Mutating a nanobody against a Microthrix HEPN domain protein

The target is a HEPN domain-containing protein from Microthrix, and the sequence here may be just one domain of it. The site is a mostly helical surface with an adjoining loop, and the binder is a nanobody. Every structure and effect described here comes from computer prediction, not from an assay.

Target sequence: MPDISVQHLLNRAEKSQPSRAGAPRQADLRRGFSDAYYALFHRLTQAVAQQALRKVDPAAAQRFRRTPSHSTIKATCQKLPAGKGLHPQPLSNQAMKSQAVRSVAQAFVDLQEQRHSADYDHADAFDAKRLAEALETSKRAIKAIDSNKSDAAMCAFLSLLALKSDWASS

Starting nanobody: EVQLVESGGGVVQPGGSLRLSCVASRISEGLSRMAWYRQTPGNQRDWLATILYFKSKRYADSVKGRFTVSRDNAKNTVYLQMNSLRPEDTALYYCRDSKTDYWGQGTLVTVSS

Computed backbone of the complex, before any changes:
Amino acid sequence: MPDISVQHLLNRAEKSQPSRAGAPRQADLRRGFSDAYYALFHRLTQAVAQQALRKVDPAAAQRFRRTPSHSTIKATCQKLPAGKGLHPQPLSNQAMKSQAVRSVAQAFVDLQEQRHSADYDHADAFDAKRLAEALETSKRAIKAIDSNKSDAAMCAFLSLLALKSDWASS
Amino acid sequence: EVQLVESGGGVVQPGGSLRLSCVASRISEGLSRMAWYRQTPGNQRDWLATILYFKSKRYADSVKGRFTVSRDNAKNTVYLQMNSLRPEDTALYYCRDSKTDYWGQGTLVTVSS
Repeated sequence: MPDISVQHLLNRAEKSQPSRAGAPRQADLRRGFSDAYYALFHRLTQAVAQQALRKVDPAAAQRFRRTPSHSTIKATCQKLPAGKGLHPQPLSNQAMKSQAVRSVAQAFVDLQEQRHSADYDHADAFDAKRLAEALETSKRAIKAIDSNKSDAAMCAFLSLLALKSDWASS
Repeated sequence: EVQLVESGGGVVQPGGSLRLSCVASRISEGLSRMAWYRQTPGNQRDWLATILYFKSKRYADSVKGRFTVSRDNAKNTVYLQMNSLRPEDTALYYCRDSKTDYWGQGTLVTVSS
């Protein structure tokens, strides 16, 4: 199955920002938050898979790709900056040493919480400034992943996520 | 089965201050996005403030500059510091876990001379 392009999601979120005078449309703004979150989610799960299946034929690797769930990634990211209660401890200790890793973890949790609000909390209100900040948060986190893929702390973080993947369907 | 308990309400004169607390129990994981609301009789609950797990904050315009939300993730506690209180701030104040739609019982704040 083809993966959703991270860049396509970022481009679509950019189009959700108002570019001229007029009242912001809540539906467009809310979708922009979902796109910003999903871009980071997909980039992160791609990085997990790319590390786990390094040197496997890409076509075969895509067939066996497993991803951690949204809630599993969020729970891991919430605990990571403090390192407490996140096993295996040697991996979490190594991962938390990197500011890039900590910033990715914080970005994921913040974006997930805002995406959930945008999808399900009709009492919440969104504006263009809030969307622009979310989009920049997503872009910055994706760049941190890309720039640090070979760093030992980032690899430890991706390994933590891989260990928590759901393998039951295989 | 998250249980949220608000406290810190009471009677205060205009211009005064109160600090509300919202303590969560029966949690298998830490609190996520939390919010404060208030309600007067016959009206819907009004959103006041939201705080994300990593402490990013938003406020309703009616309380911006007077109210401050904060949290202690180790204690599963969210706070609302209310300054420069006005009679129109008189209400029942609720905390909410918006992700799971759990509410506290509310704590009453009365601002009167």

Each mutant is made from, and compared with, the best design so far, called the parent. Mutations are always in the nanobody, and numbering runs sequentially along each chain rather than following an antibody scheme.

The first mutant combines Ser32→Tyr in CDR1 with Leu52→Ser in CDR2. In the parent, Ser32 hydrogen-bonds to target Lys74, and Leu52 rests against target Asp110 and Glu113. The pair is predicted to be strongly deleterious. The nanobody can no longer be placed reliably, so there are no new contacts to read, but crowding at 32 or lost packing at 52 could be responsible.

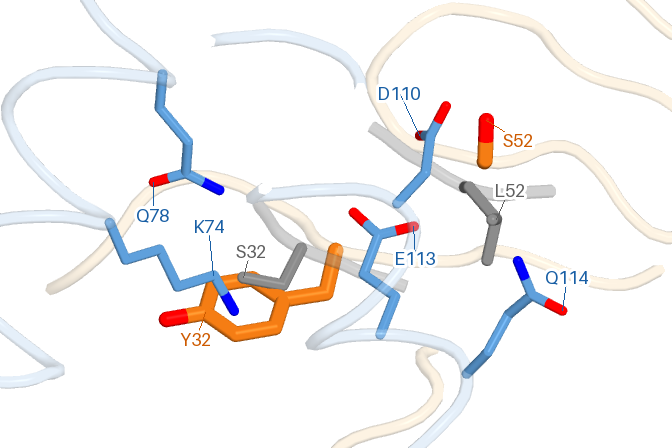
Ser32→Tyr and Leu52→Ser near target Lys74, Asp110 and Glu113, with old side chains in gray, new ones in orange and target residues in blue. Only one of the repeated predictions is pictured each time, with dashes for its possible hydrogen bonds; only those that persist from model to model count as bonds in the text.

Next come Leu52→Arg and Tyr53→Asn. Tyr53 lies against target Gln78 and Val109, and its backbone hydrogen-bonds to target Glu113. This too is predicted to be highly deleterious, with no dependable binding pose. Arginine might seem suited to the nearby acids, but any attraction may be outweighed by losing two packing side chains.

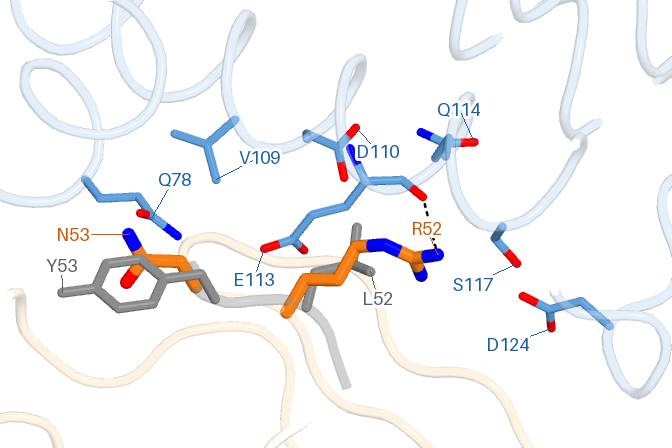
Leu52→Arg and Tyr53→Asn beside target Gln78, Val109 and Glu113.

Arg33→Pro and Phe54→Arg alter two well-connected residues. Arg33 packs against target Glu113 and Ser117, hydrogen-bonds to target His116 and the Glu113 backbone, and forms a salt bridge with target Asp121. Phe54 nestles among target Gln78, Pro81, Gln106 and Val109. The predicted effect is severely deleterious, and the pose becomes uncertain. Proline cannot supply arginine's hydrogen bonds, and a charge may sit poorly in the partly nonpolar patch around 54.

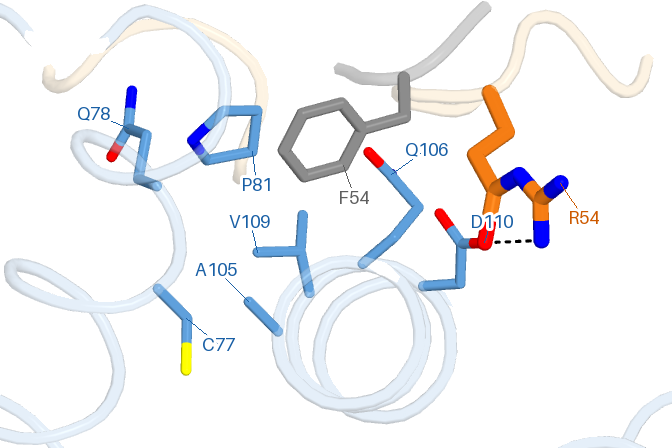
Phe54→Arg among target Gln78, Pro81, Gln106 and Val109.

The same two positions are then tried as Arg33→Asn and Phe54→Ile. Again the mutant is predicted to be strongly deleterious and has no trustworthy pose. Isoleucine is hydrophobic but lacks a flat ring, and asparagine probably cannot reach target Asp121.

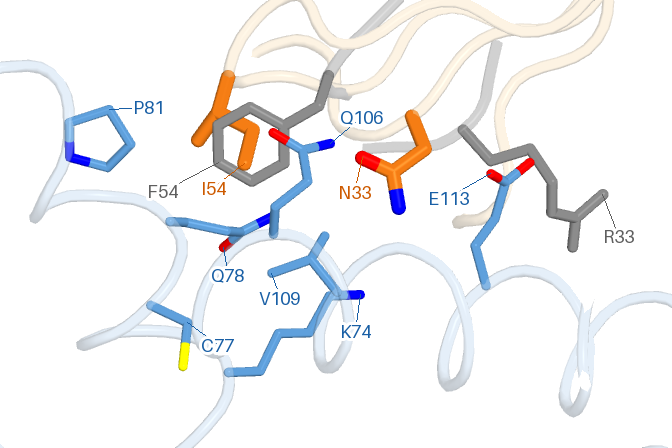
Phe54→Ile and Arg33→Asn with target Gln78, Pro81, Val109 and Glu113.

Leu52→Asn and Phe54→Asp change two CDR2 packing residues, alongside Lys99→Gln in CDR3, where the lysine only grazes target His116. A large deleterious effect is predicted. No clear complex emerges, plausibly because short polar groups replace hydrophobic ones and add negative charge near an acidic helix.

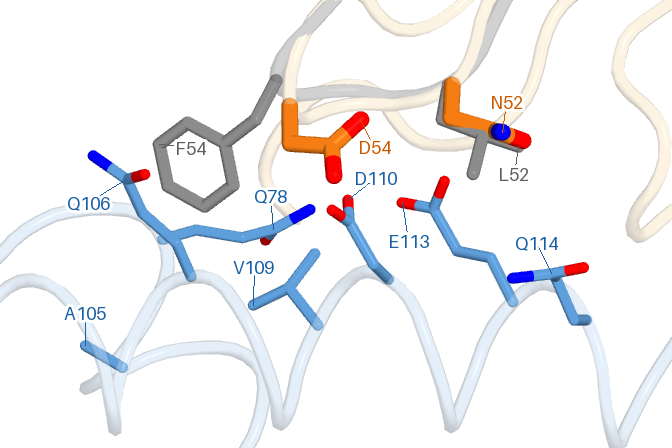
Phe54→Asp and Leu52→Asn, overlaid on the parent's pose, near target Val109, Asp110 and Glu113.

Another mutant carries Arg33→Tyr, Leu52→Asp and Arg96→Asn. Arg96, in CDR3, brushes target Asp121, the salt-bridge partner of Arg33. Together they are predicted to be highly deleterious, leaving the nanobody's position unresolved. One possible cause is repulsion between the new aspartate and target Asp110 and Glu113.

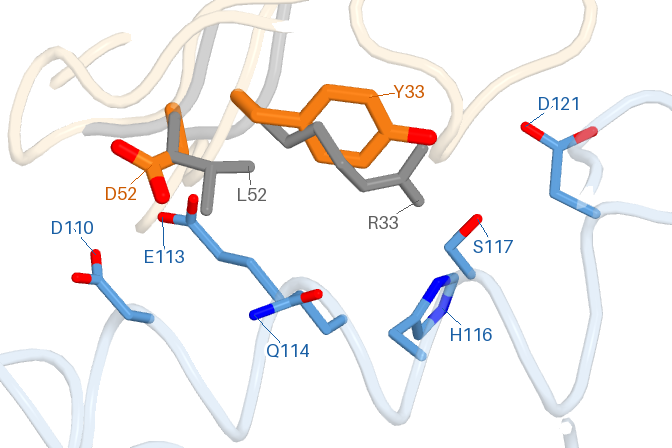
Arg33→Tyr and Leu52→Asp, overlaid on the parent's pose, near target Asp110, Glu113, His116 and Asp121.

Phe54→Asn, Arg58→Met and Arg96→Tyr bring in another CDR2 position. Arg58 forms a salt bridge with target Asp124 and lies against target Arg130, despite their like charges. The trio is predicted to be strongly deleterious. With no reliable pose the cause stays open, though losing the ring at 54 is a candidate.

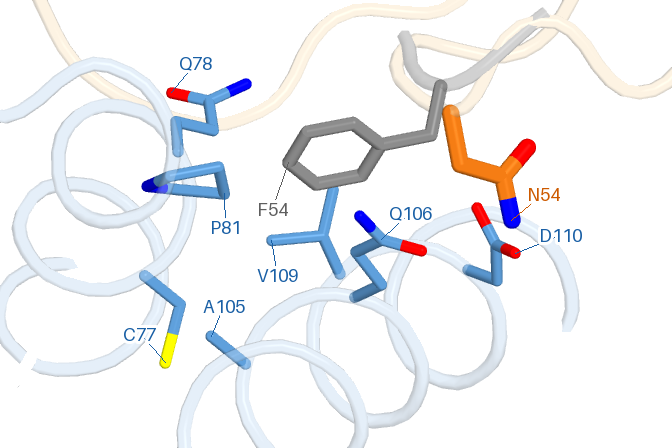
Phe54→Asn, overlaid on the parent's pose, among target Gln78, Pro81 and Val109.

Leu31→Ile, at a CDR1 residue in faint contact with target Gln78, comes with Phe54→Pro and Arg58→His. The prediction is severely deleterious, with no settled placement. Proline removes the aromatic surface and may also distort CDR2.

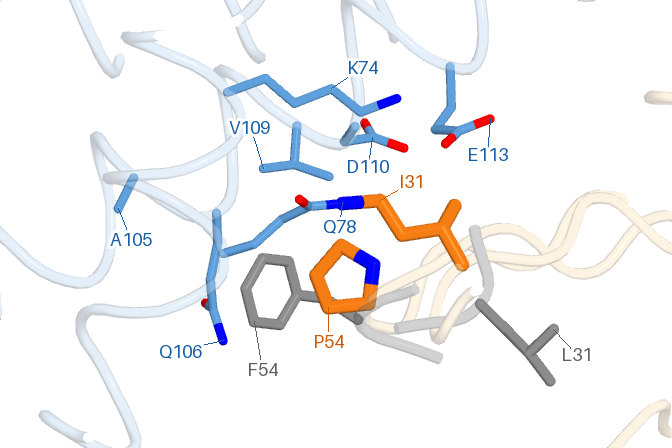
Phe54→Pro and Leu31→Ile near target Lys74, Gln78 and Val109.

Arg33→Ile, Leu52→Asn and Phe54→Leu all change residues that meet the target helix bearing Val109 and Glu113. This mutant is predicted to be highly deleterious, and its pose is unreliable. Leucine keeps 54 hydrophobic, but hydrogen bonds at 33 and packing at 52 are probably lost together.

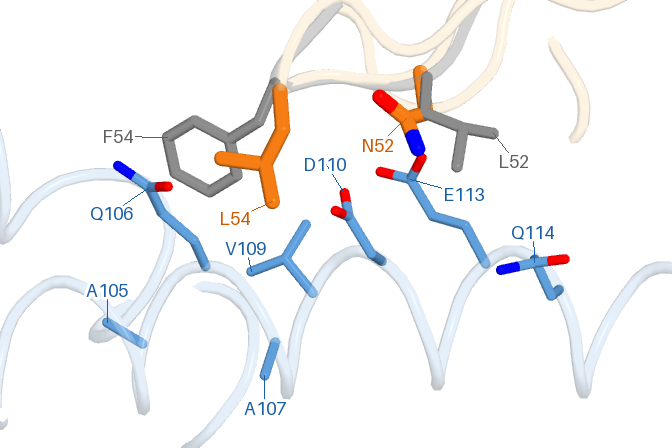
Phe54→Leu and Leu52→Asn, overlaid on the parent's pose, beside target Gln106, Val109 and Glu113.

Leu31→Tyr, Leu52→Phe and Arg58→Val put rings in place of the leucines by target Gln78 and Glu113, and remove the arginine that pairs with target Asp124. The combination is predicted to be strongly deleterious. It yields no credible contacts to show which mutation is responsible.

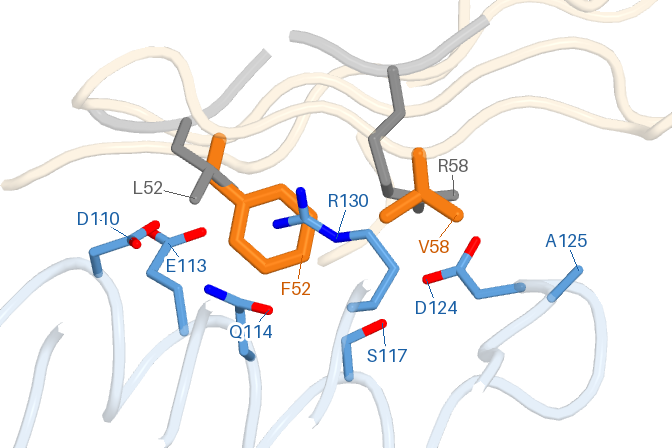
Leu52→Phe and Arg58→Val with target Glu113, Gln114, Asp124 and Arg130.

Still on the starting design, Arg33→Tyr is paired with Asp101→Asn. Arg33 reaches from target Glu113 to Asp121, whereas Asp101, in CDR3, has no consistent target contact. This mutant is predicted to be strongly beneficial and becomes the parent, carrying both mutations forward.

Tyr33 packs along target Glu113, His116 and Ser117, hydrogen-bonds to His116 and Asp121, and bonds to Glu113 through its own backbone. Elsewhere, nanobody framework residue Trp47 now meets target Asp124, and Leu52 gains target Gln114. A ring with a polar tip probably suits this surface by offering both packing and hydrogen bonding. Asn101 also lacks a consistent contact, but an indirect contribution cannot be excluded. The same tyrosine appeared earlier with Leu52→Asp and Arg96→Asn, so its companions clearly matter.

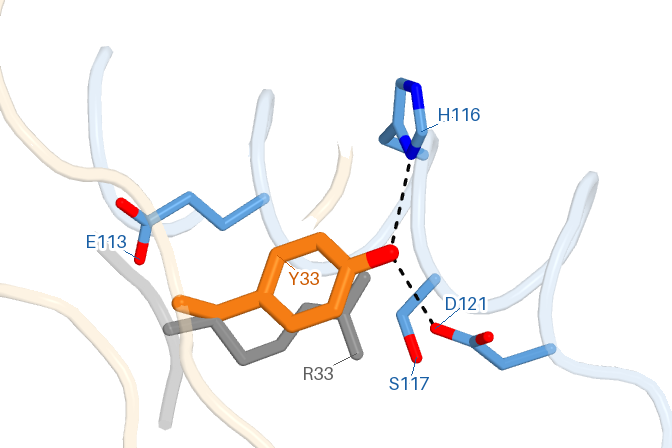
Arg33→Tyr against target Glu113, His116, Ser117 and Asp121.

The new parent receives Gly30→Ala, Tyr53→Arg and Ser98→Ala. Gly30 skims target Gln78, Tyr53 covers target Gln78 and Val109, and Ser98 in CDR3 leans on target His116. The result is predicted to be highly deleterious, without a dependable pose. Arginine may be a poor substitute for a ring lying on valine.

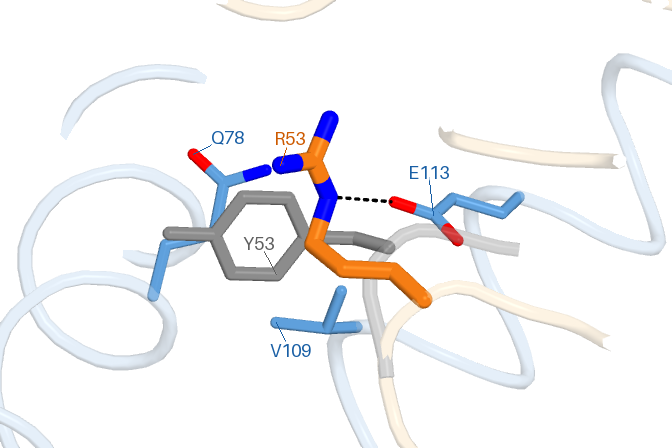
Tyr53→Arg beside target Gln78, Val109 and Glu113.

Glu29→Phe, Tyr33→Arg and Leu52→Asp follow. Glu29 has only glancing contact with target Ser71 and Ala75, while Leu52 now sits against target Glu113 and Gln114. A severely deleterious effect is predicted, and the pose is uncertain. Giving up the tyrosine's packing and placing an acid near target Glu113 could both contribute.

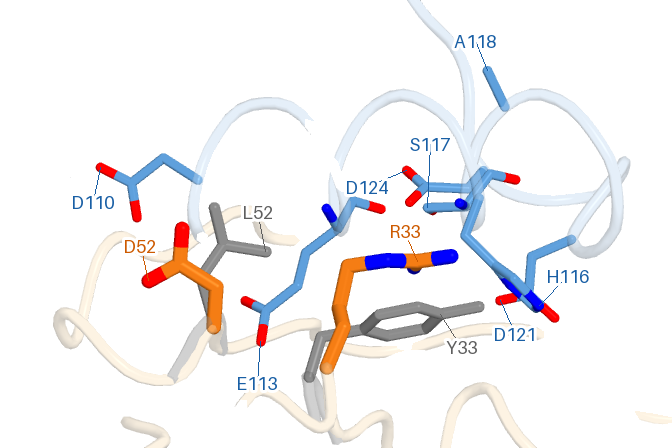
Tyr33→Arg and Leu52→Asp, overlaid on the parent's pose, near target Glu113, His116 and Asp121.

Phe54→Gly and Ser98→Gly remove the side chains that meet the target's Pro81 patch and His116, respectively. They are predicted to be strongly deleterious. No convincing complex forms in the model, perhaps because glycine leaves gaps and loosens both loops.

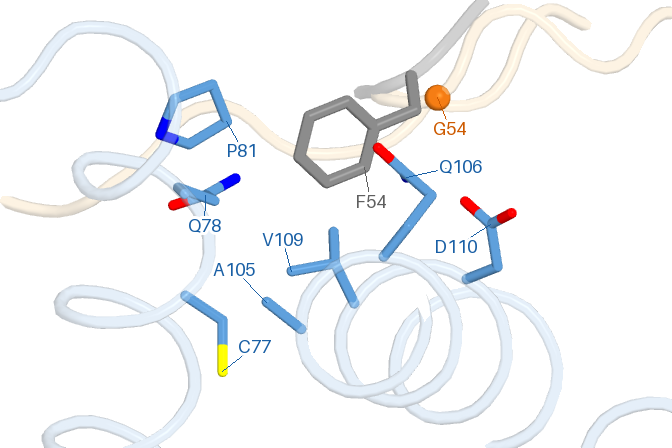
Phe54→Gly among target Gln78, Pro81, Gln106 and Val109.

Glu29→Gly, Gly30→Leu and Tyr33→Lys all fall in CDR1, changing two peripheral residues and the ring on target His116. This set is predicted to be highly deleterious and cannot be placed with confidence. Lysine could in principle pair with a target acid, but probably cannot reproduce the ring's broad contact.

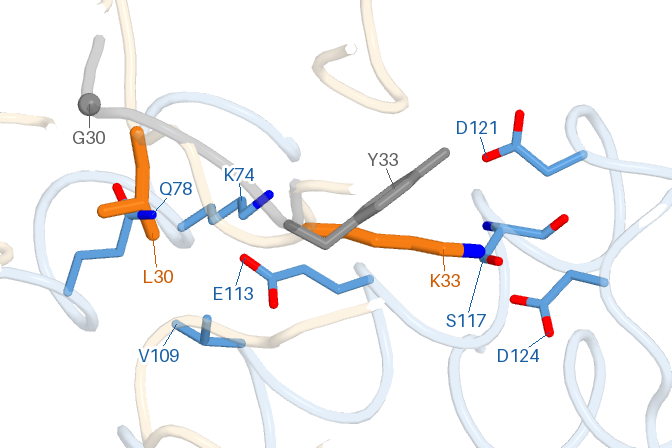
Tyr33→Lys and Gly30→Leu, overlaid on the parent's pose, near target Gln78, Glu113 and Asp121.

Gly30→Val, Tyr33→Ala and Phe54→Trp enlarge two residues next to target Gln78 and shrink the one on target His116. The prediction is strongly deleterious, with no reliable pose. Losing Tyr33 might be enough to explain it, so this says little about tryptophan at 54.

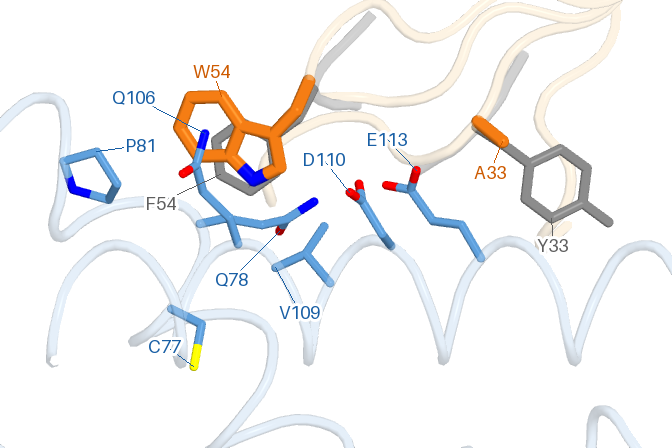
Phe54→Trp and Tyr33→Ala with target Gln78, Pro81, Val109 and Glu113.

Leu52→Tyr and Arg58→His come next. Leu52 packs against target Glu113 and Gln114. In this parent, Arg58 hydrogen-bonds to target Ser117 as well as contacting target Asp124 and Arg130. The pair is predicted to be about neutral, so the parent stays.

Tyr52 keeps the leucine's partners, adds target Ser117, and hydrogen-bonds to target Asp124 and Arg130. His58 packs against target Arg130 and hydrogen-bonds to it. The new bonds and the relief of charge repulsion may roughly offset the lost salt bridge and Ser117 hydrogen bond.

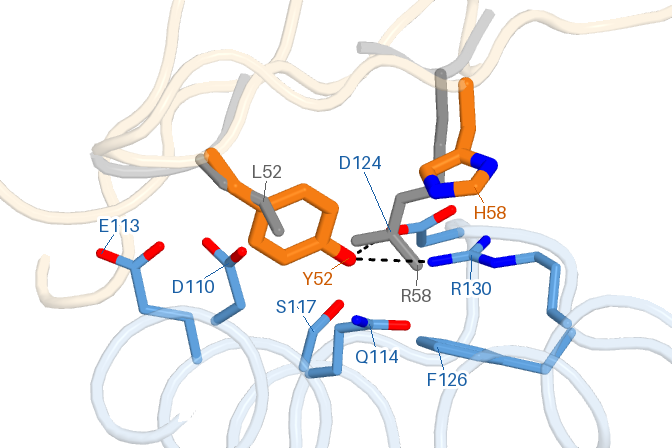
Leu52→Tyr and Arg58→His near target Glu113, Gln114, Asp124 and Arg130.

A related mutant combines Leu52→Phe and Arg58→His with Ser98→Met, replacing the serine that rests on target His116. It is predicted to be beneficial, and all three mutations are kept.

Phe52 packs against target Glu113 and Gln114, His58 again packs and hydrogen-bonds with target Arg130, and Met98 lies against target Asp121. Nanobody Tyr33 gains a hydrogen bond to the backbone of target Ser117. Since the neutral mutant also has His58, the difference presumably comes from methionine's longer reach, the absence of a hydroxyl at 52, or both.

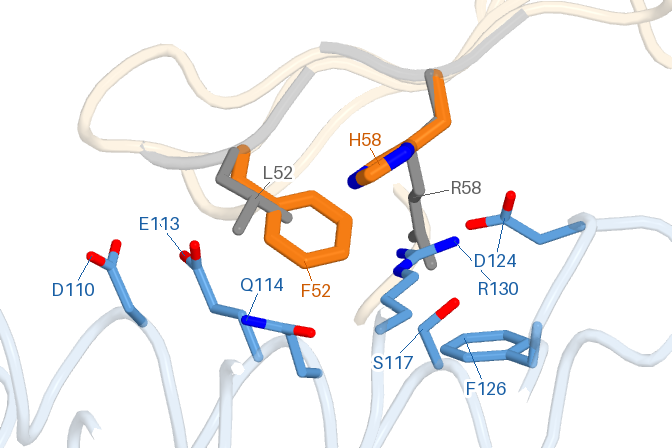
Leu52→Phe and Arg58→His near target Glu113, Gln114, Asp124 and Arg130.

This is the best design overall, with a confidently modelled interface and a large predicted improvement over the start. It carries Arg33→Tyr, Leu52→Phe, Arg58→His, Ser98→Met and Asp101→Asn.

Final nanobody: EVQLVESGGGVVQPGGSLRLSCVASRISEGLSYMAWYRQTPGNQRDWLATIFYFKSKHYADSVKGRFTVSRDNAKNTVYLQMNSLRPEDTALYYCRDMKTNYWGQGTLVTVSS

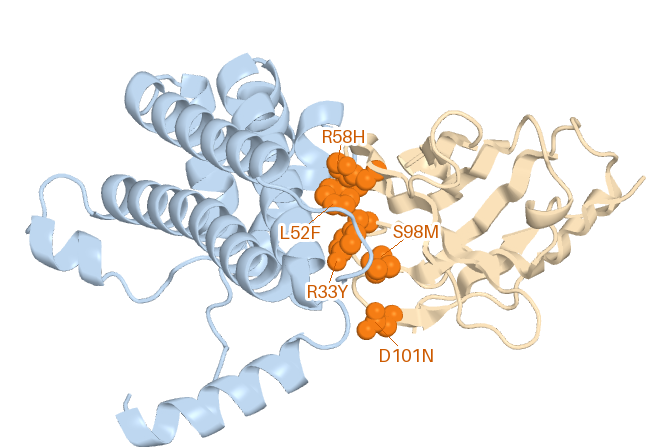
The whole final complex, with the target in pale blue, the nanobody in pale orange and side chains that differ from the start as orange spheres.

Although the site is rich in acids, the predictions favor a binder that lays aromatic rings along its helices. At nanobody position 33 they favor tyrosine, which packs and hydrogen-bonds around target Glu113, His116 and Ser117. Tyr53 and Phe54 together cover target Gln78, Pro81, Gln106 and Val109, and every mutant that changes either fares far worse. Position 52 appears to suit leucine or an aromatic ring against target Glu113 and Gln114.

Around that core, the favored design has a small hydrogen-bonding serine at 32 for target Lys74, histidine at 58 for target Arg130, and Trp47 and Met98 against the target loop's Asp124 and Asp121. The predictions argue against small polar or charged residues at 52, and against trading the rings at 33, 53 or 54 for charged or smaller side chains. Because no mutation is tested alone, these preferences are inferred from combinations.